# Side-chain swaps in a minibinder against a phage integrase SAM-like domain

A tryptophan in a loop near the end of the target chain marks one edge of a largely hydrophobic, helical binding site. The target was a phage integrase N-terminal SAM-like domain-containing protein from an unclassified Solibacillus, possibly just one domain of it, and the binder had 89 residues. All structures and outcomes here were predicted by computation, and none came from an experiment.

Target sequence: MTNHTSKYWISTHEAIPIQTRMILNEYLLSLKLANKAETTISKYRSILERFCSECLVPLSSLTSKDVLKWVNKFSIGKKESTMIIILSILSSFFKSCLAEDLWIVW

Starting binder: MPPPLWALLIRLFMLFIEAIFLYREYVKQRESGNPAPTEELRRRVAQLKKEFQEAIQPLVEALKRRPDDDDDDDEAIRDFIRLLREAAA

Predicted structure:
Amino acid sequence: MTNHTSKYWISTHEAIPIQTRMILNEYLLSLKLANKAETTISKYRSILERFCSECLVPLSSLTSKDVLKWVNKFSIGKKESTMIIILSILSSFFKSCLAEDLWIVW
Amino acid sequence: MPPPLWALLIRLFMLFIEAIFLYREYVKQRESGNPAPTEELRRRVAQLKKEFQEAIQPLVEALKRRPDDDDDDDEAIRDFIRLLREAAA
């Protein structure tokens, strides 16, 4: 039980506020239980860790303008294909948060 | 002049998350015992559905014209469109 930090469906990113990281980890677990490939989950975790560590607005009060601000900043120097993947990952994450009521607690 | 793929994707994405965040606020109000304004919600949803349908057709056309060698990136895009279409139903 001592190698929890090696699990690709768990974020331990310390810059992410604890409540947000708990929500992120519920989402990543849902991808694992849906049998998504390890490479897919690792990519989702990497992108969402970046978002959650850089956009510090709590998910319960996050607005579309907050998200757009981060997306515009992140897009600097990125290929369109990269940004398409980013938008897909964010969309999947926010839909899961709504469907599971992850962000209304607290 | 047709907008580039990126502009079409960001517009579609913004319409999608605006709807999601609207439903989040509705749920918060319902759980607090304050009923959300139903007519305003319906009007906002209808407007978002109209704008969503208008935004998705140019995107589908742009995707058909892509010279694409890597199905993994296309899979993510197709999953994105599928996710948004299902949520808009």
């Amino acid at each position: 039980m001592t190698n929890h930090t090696s699990k690709y469906w768990i974020s331990t990113h310390e810059a992410i506020p604890i409540q947000t990281r708990m929500i992120l980890n519920e989402y990543l677990l849902s991808l694992k239980l849906a049998n998504k490939a390890e490479t897919t989950i690792s990519k989702y975790r990497s992108i969402l860790e970046r978002f959650c560590s850089e956009c510090l607005v709590p998910l319960s009060s996050l607005t579309s303008k907050d998200v757009l601000k981060w997306v515009n900043k992140f897009s600097i120097g990125k290929k369109e294909s990269t940004m398409i993947i980013i938008l897909s990952i964010l969309s999947s994450f926010f839909k899961s948060c709504l469907a599971e009521d992850l962000w209304i607690v607290w | 002049m047709p907008p580039p793929l990126w502009a079409l994707l960001i517009r579609l994405f913004m319409l999608f998350i605006e709807a999601i965040f609207l439903y989040r606020e509705y749920v918060k109000q319902r759980e607090s015992g304050n009923p959300a304004p139903t007519e305003e919600l319906r009007r906002r949803v209808a407007q978002l559905k109209k704008e969503f349908q208008e935004a998705i057709q140019p995107l589908v056309e742009a995707l058909k014209r892509r010279p694409d060698d890597d199905d993994d990136d296309d899979e993510a895009i197709r999953d994105f469109i599928r996710l948004l279409r299902e949520a808009a139903a």

The binder's first helix lay along the site, reaching the target's Trp103, while its third helix covered the target's Ile84 to Ser92. Each mutant was made from the best design so far and compared with it. All swaps were in the binder.

## 1. Tryptophan 6 to phenylalanine, phenylalanine 80 to tyrosine

Together these swaps were expected to reduce affinity. Early in the first helix, the smaller ring at position 6 kept target Met83 but traded Val71 and Leu87 for Glu80 and Ile84. On the third helix, the new tyrosine added a hydrogen bond to target Ser91. Neither swap could be blamed individually, and the starting design stayed.

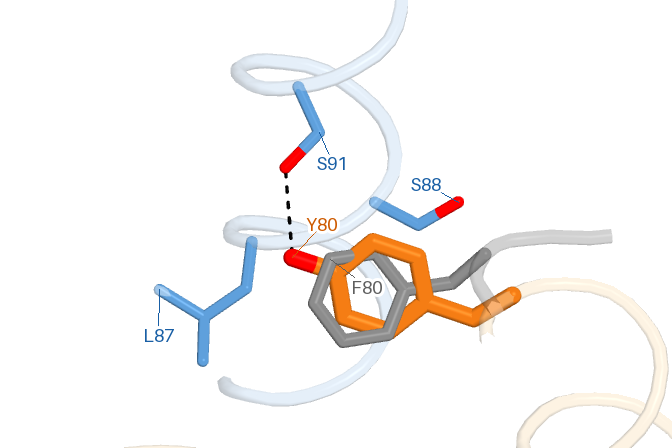
Phenylalanine 80 to tyrosine beside target Leu87, Ser88 and Ser91, with the old side chain gray, the new one orange and target residues blue. In every panel, a dashed line is a polar contact in that particular model; the description keeps to bonds found in a majority of the models.

## 2. Phenylalanine 13 to tyrosine

This mutant was expected to be a weaker binder and was set aside. In the first helix, phenylalanine had rested on target Val67, Leu87 and Leu90. The pose shifted, and tyrosine lay against target Ile84, Leu87, Ser88 and Ser91, suggesting that the hydrophobic patch poorly accommodated a hydroxyl.

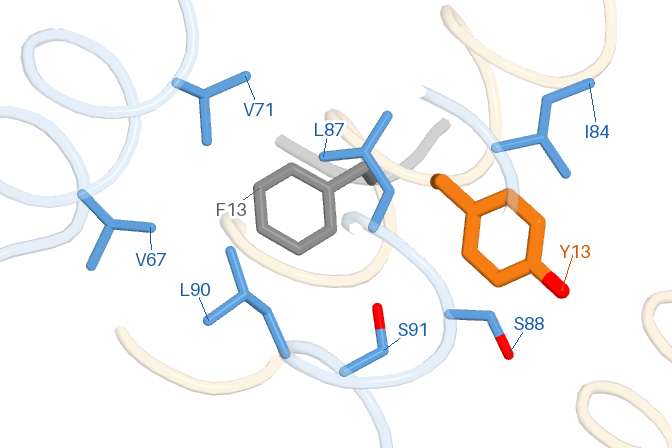
Phenylalanine 13 to tyrosine, with target Val67, Leu87, Leu90 and nearby residues.

## 3. Isoleucine 10 to arginine

Arginine was expected to reduce affinity, and isoleucine stayed. This first-helix side chain had packed against target Leu68 and Leu87, whereas arginine only grazed Leu87. A charged group was probably a poor match for two leucines.

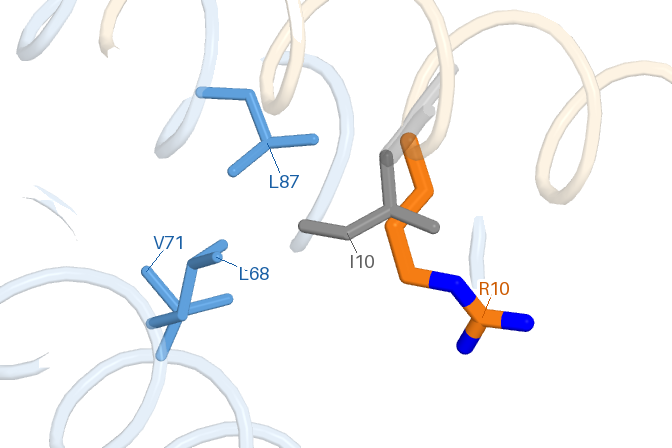
Isoleucine 10 to arginine, with target Leu68, Val71 and Leu87.

## 4. Glutamate 31 to aspartate

The swap was expected to leave affinity about the same and was not kept. Late in the first helix, glutamate had only brushed target Ile104, so little was apparently lost when the shorter acid made no lasting contact.

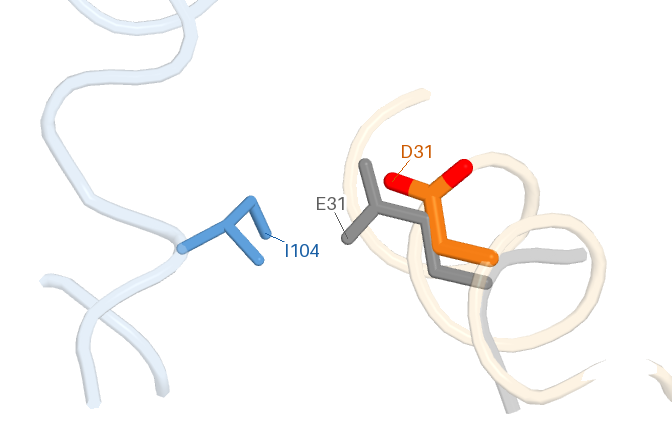
Glutamate 31 to aspartate, with target Ile104.

## 5. Glutamate 18 to arginine

A much weaker binder was expected from this first-helix charge reversal, which was dropped. Both side chains merely skimmed target Ser64, so their own contacts did not explain the outcome. Nearby, binder Ile20 and Phe21 lost their packing against target Trp103.

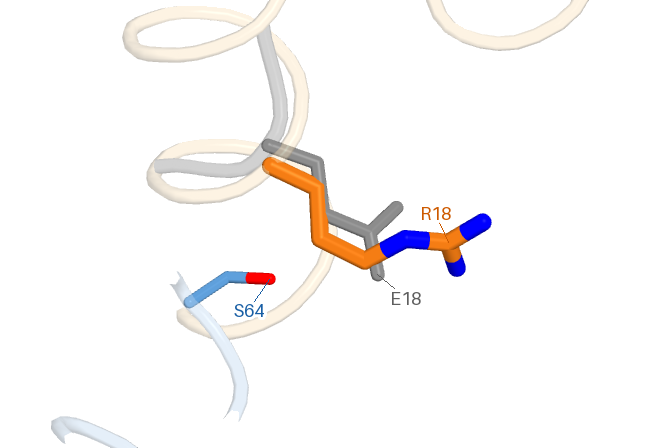
Glutamate 18 to arginine, with target Ser64.

## 6. Phenylalanine 21 to leucine, alanine 76 to isoleucine

The pair was expected to reduce affinity greatly and was discarded. The first-helix phenylalanine had spanned target Leu62, Thr63, Ser64, Val67, Phe94 and Trp103, but leucine reached only Thr63. On the third helix, isoleucine replaced a faint touch on target Ser88 with packing against Lys43, Tyr44, Ile85 and Ile89. Losing the ring was a plausible cause, though it was not tested alone.

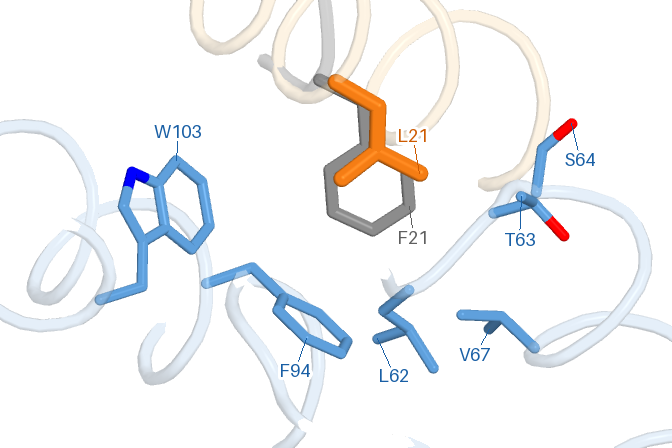
Phenylalanine 21 to leucine, with target Leu62, Thr63, Ser64, Val67, Phe94 and Trp103.

## 7. Leucine 83 to glutamine

Glutamine was expected to enhance affinity, and this mutant became the best design so far. The third-helix leucine had leaned on target Ser91 and Ser92. Glutamine instead hydrogen-bonded to the side chain and backbone of target Ser88, so an amide probably suited this serine-rich surface better than a hydrocarbon.

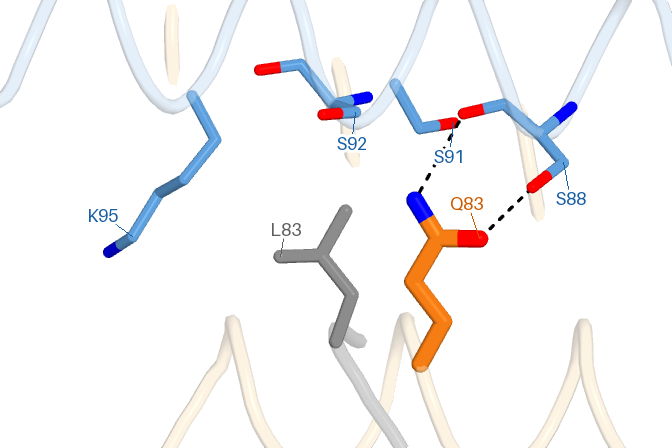
Leucine 83 to glutamine, with target Ser88, Ser91, Ser92 and Lys95.

## 8. Phenylalanine 13 to leucine, phenylalanine 21 to asparagine

With both first-helix rings replaced, the mutant was expected to be a far weaker binder and was not retained. The pose moved. Leucine kept target Val67 and Leu90 and gained Phe94, but lost Leu87 and Ser91. Asparagine offered only a hydrogen bond to the backbone of target Leu62, probably a poor substitute for broad aromatic packing, although the swaps were not separated.

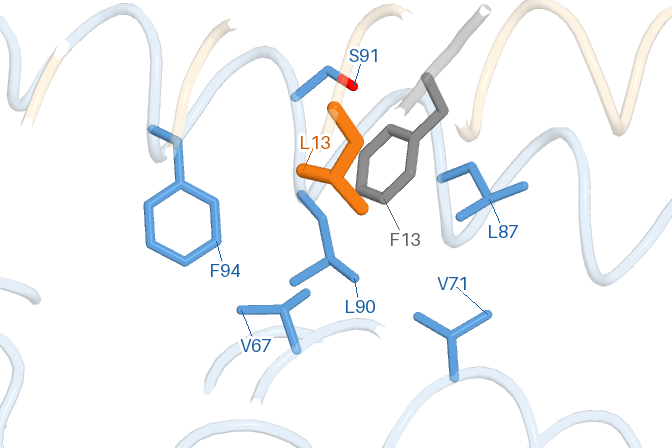
Phenylalanine 13 to leucine, with target Val67, Leu87, Leu90, Phe94 and nearby residues.

## 9. Leucine 9 to glutamine

This swap was expected to reduce affinity sharply, so leucine remained. Glutamine packed against target Ile84, which leucine had only grazed, so direct contact did not account for the loss. The first-helix leucine may have supported the binder's own fold.

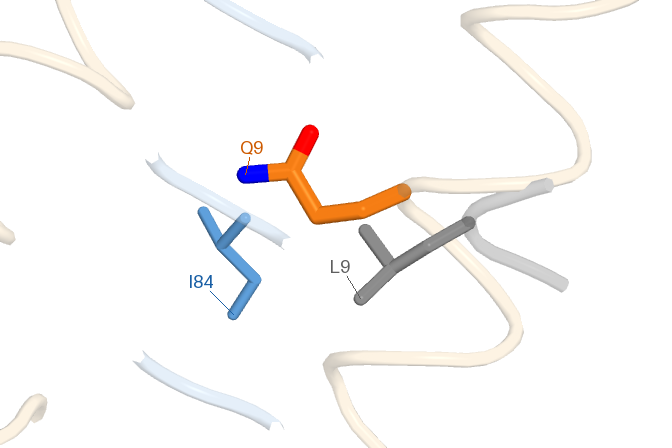
Leucine 9 to glutamine, with target Ile84.

## 10. Arginine 66 to lysine, alanine 76 to valine

The double mutant was expected to be a weaker binder and was left behind. In a binder loop, lysine lost arginine's slight contact with target Glu80. Valine packed on target Ile85, where alanine had brushed Ile84. Binder Gln83 also lost its hydrogen bond to the side chain of target Ser88, which may have contributed.

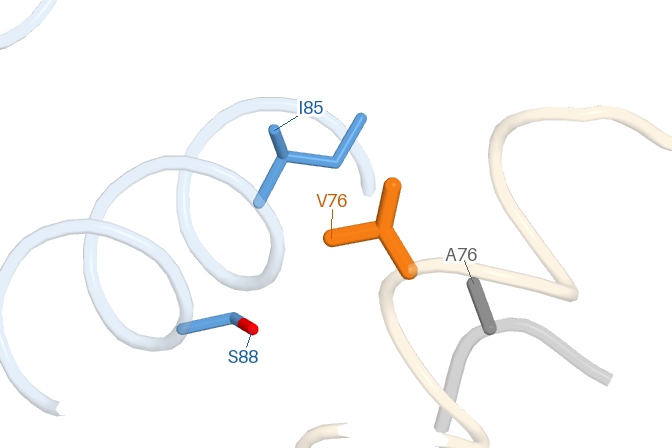
Alanine 76 to valine, with target Ile85 and Ser88 and the old binder overlaid on the new pose.

## 11. Glutamate 18 to leucine, lysine 28 to methionine

These first-helix swaps were expected to reduce affinity substantially, and neither was kept. Leucine sat more closely on target Ser64, but methionine could not replace lysine's hydrogen bond to the backbone of target Ser60. Binder Arg24 also let go of Ser60. Either the lost acid or the lost hydrogen bonds could have mattered.

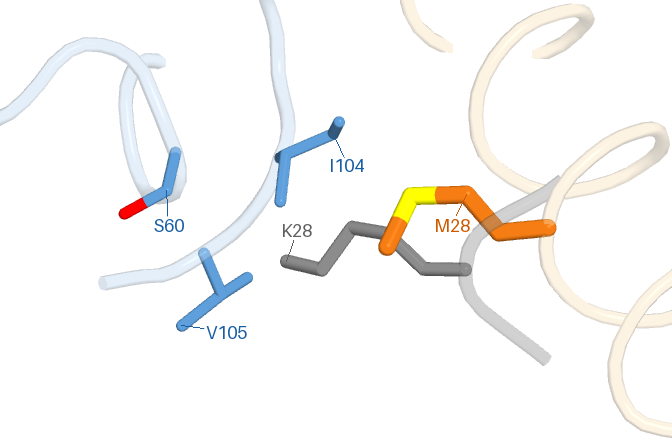
Lysine 28 to methionine, with target Ser60, Ile104 and Val105.

## 12. Arginine 24 to glutamine

Glutamine was expected to give a weaker binder, so arginine stayed. From the first helix, arginine had hydrogen-bonded to the backbone of target Leu59, Ser60 and Leu62 and packed against Trp103. Glutamine only packed on target Leu98, probably lacking the reach and donor groups to hold that loop.

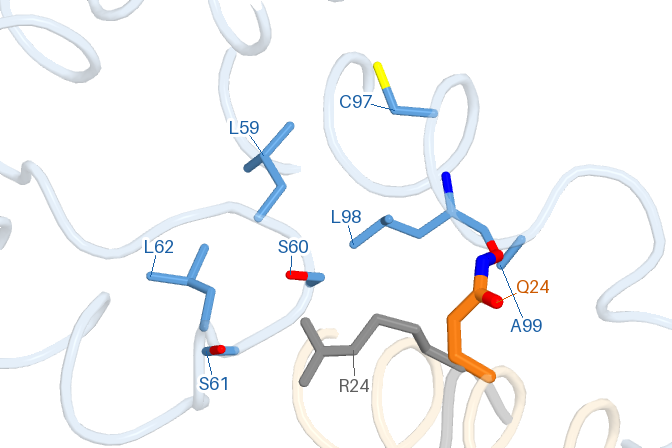
Arginine 24 to glutamine, with target Leu59 to Leu62 and Cys97 to Ala99.

## 13. Tyrosine 23 to lysine, phenylalanine 80 to tyrosine

This combination was expected to enhance affinity and became the best design so far. Lysine preserved the first helix's contact with target Leu98. Tyrosine 80 kept the packing on target Leu87 and Ser88 and hydrogen-bonded to Ser91. That bond had also formed in mutant 1, with the opposite outcome, so it could not take the credit by itself.

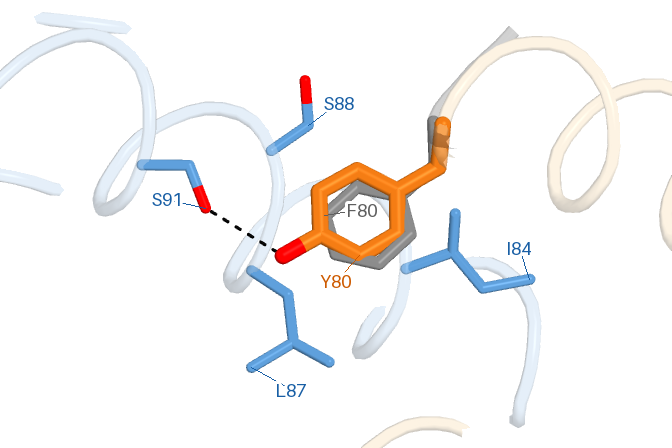
Phenylalanine 80 to tyrosine, with target Ile84, Leu87, Ser88 and Ser91.

## 14. Tryptophan 6 to phenylalanine

Alone, this swap was expected to have little effect on affinity, and it was not adopted. Phenylalanine retained target Met83 and exchanged Val71 and Leu87 for Ser75. In this background, either ring appeared adequate.

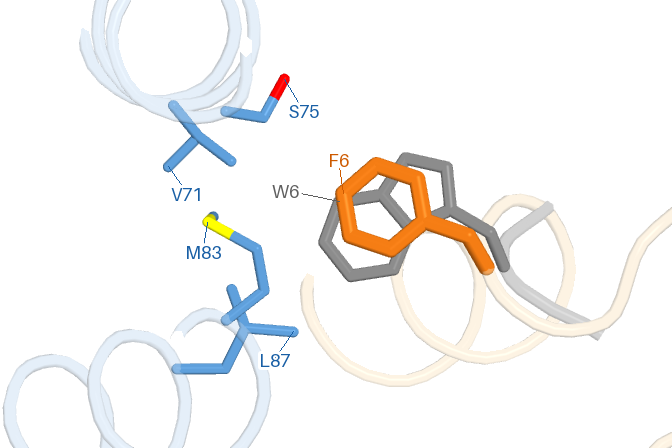
Tryptophan 6 to phenylalanine, with target Val71, Ser75, Met83 and Leu87.

## 15. Lysine 28 to arginine, lysine 50 to alanine

The mutant was expected to bind about as well as the best design so far, which stayed. Arginine preserved the hydrogen bond to the backbone of target Ser60, although binder Arg24 lost its own. Position 50, on the second helix, had no lasting target contact before or after.

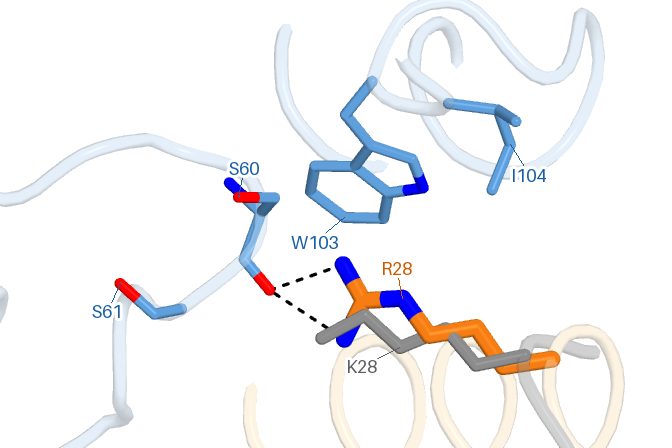
Lysine 28 to arginine, with target Ser60, Ser61, Trp103 and Ile104.

## 16. Leucine 9 to glutamine, valine 27 to lysine

A far weaker binder was expected from this first-helix pair, which was dropped. Valine had only grazed target Asp101 and Ile104, while lysine formed a salt bridge with Asp101 and a hydrogen bond to the backbone of Leu98. Glutamine packed on target Ile84 and Leu87. Given mutant 9, glutamine was the likelier cause, leaving the lysine's value unresolved.

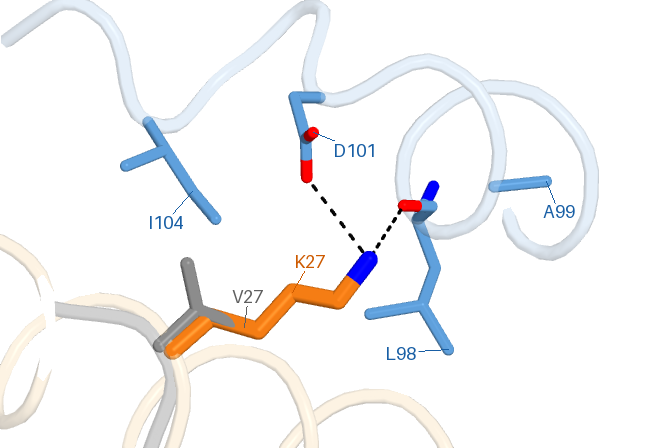
Valine 27 to lysine, with target Leu98, Ala99, Asp101 and Ile104.

## 17. Glutamate 18 to aspartate

Affinity was expected to be essentially unchanged, and glutamate remained. Aspartate hydrogen-bonded to target Ser64, against which glutamate had packed. Set beside mutants 5 and 11, this suggested that negative charge mattered more here than length.

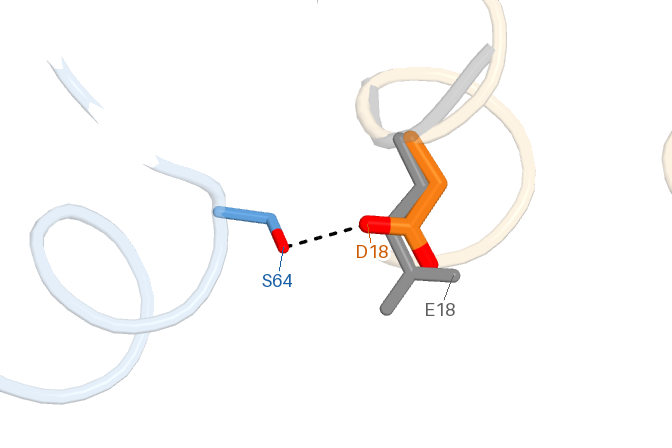
Glutamate 18 to aspartate, with target Ser64.

## 18. Tryptophan 6 to phenylalanine, leucine 9 to glutamine

The two swaps were expected to reduce affinity markedly and were not kept. Phenylalanine left target Val71 and Leu87 for Ser75 and Glu80, and glutamine again packed on target Ile84. The salt bridge from binder Arg66 to target Glu80 disappeared. Since phenylalanine alone had been neutral, glutamine was again the probable cause.

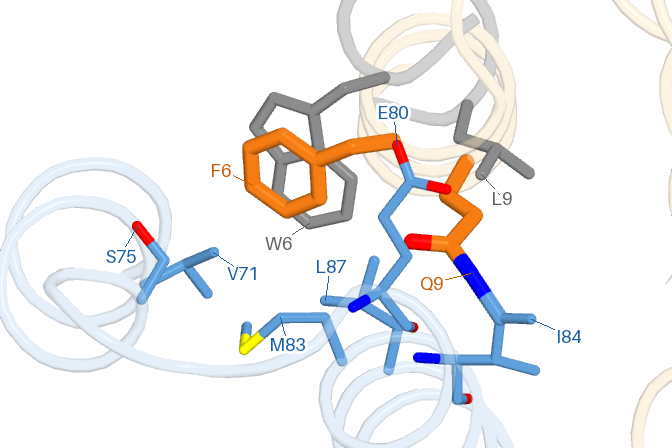
Tryptophan 6 to phenylalanine and leucine 9 to glutamine, with target Val71, Ser75, Glu80, Met83, Ile84 and Leu87.

## What the predictions favored

The best design overall was mutant 13, carrying leucine 83 to glutamine, tyrosine 23 to lysine and phenylalanine 80 to tyrosine. It was expected to be a much stronger binder than the starting design, and its interface was predicted with confidence.

Final binder: MPPPLWALLIRLFMLFIEAIFLKREYVKQRESGNPAPTEELRRRVAQLKKEFQEAIQPLVEALKRRPDDDDDDDEAIRDYIRQLREAAA

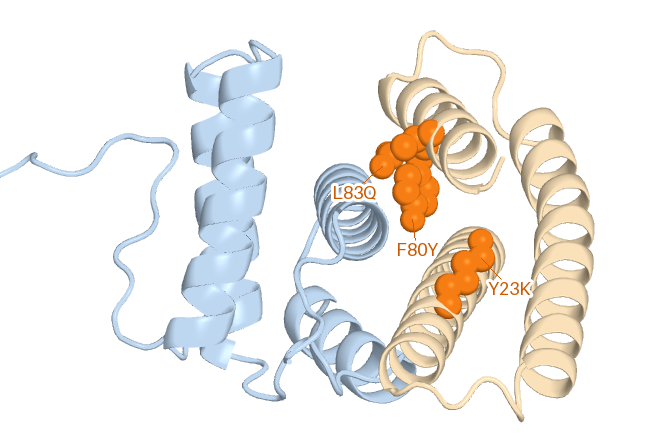
The final complex, with the target pale blue, the binder pale orange and the side chains that differ from the start as orange spheres.

The predictions favored a hydrophobic first-helix face, with binder Ile10 and Phe13 over target Leu87, Phe21 against target Phe94 and Trp103, and an aromatic ring at position 6. At the target's Leu59 to Leu62 loop, they favored long, basic hydrogen-bond donors: binder Arg24, and lysine or arginine at 28. Against the target's serines they favored binder Gln83, and also Tyr80, though only in a design that included Lys23.

The predictions argued against a hydroxyl at binder position 13, arginine at 10 and glutamine at 24. Smaller side chains at 21 and larger ones at 76 also fared poorly, although only in paired swaps. Finally, the predictions favored keeping leucine at binder position 9 and an acid at 18, even though both made little contact with the target.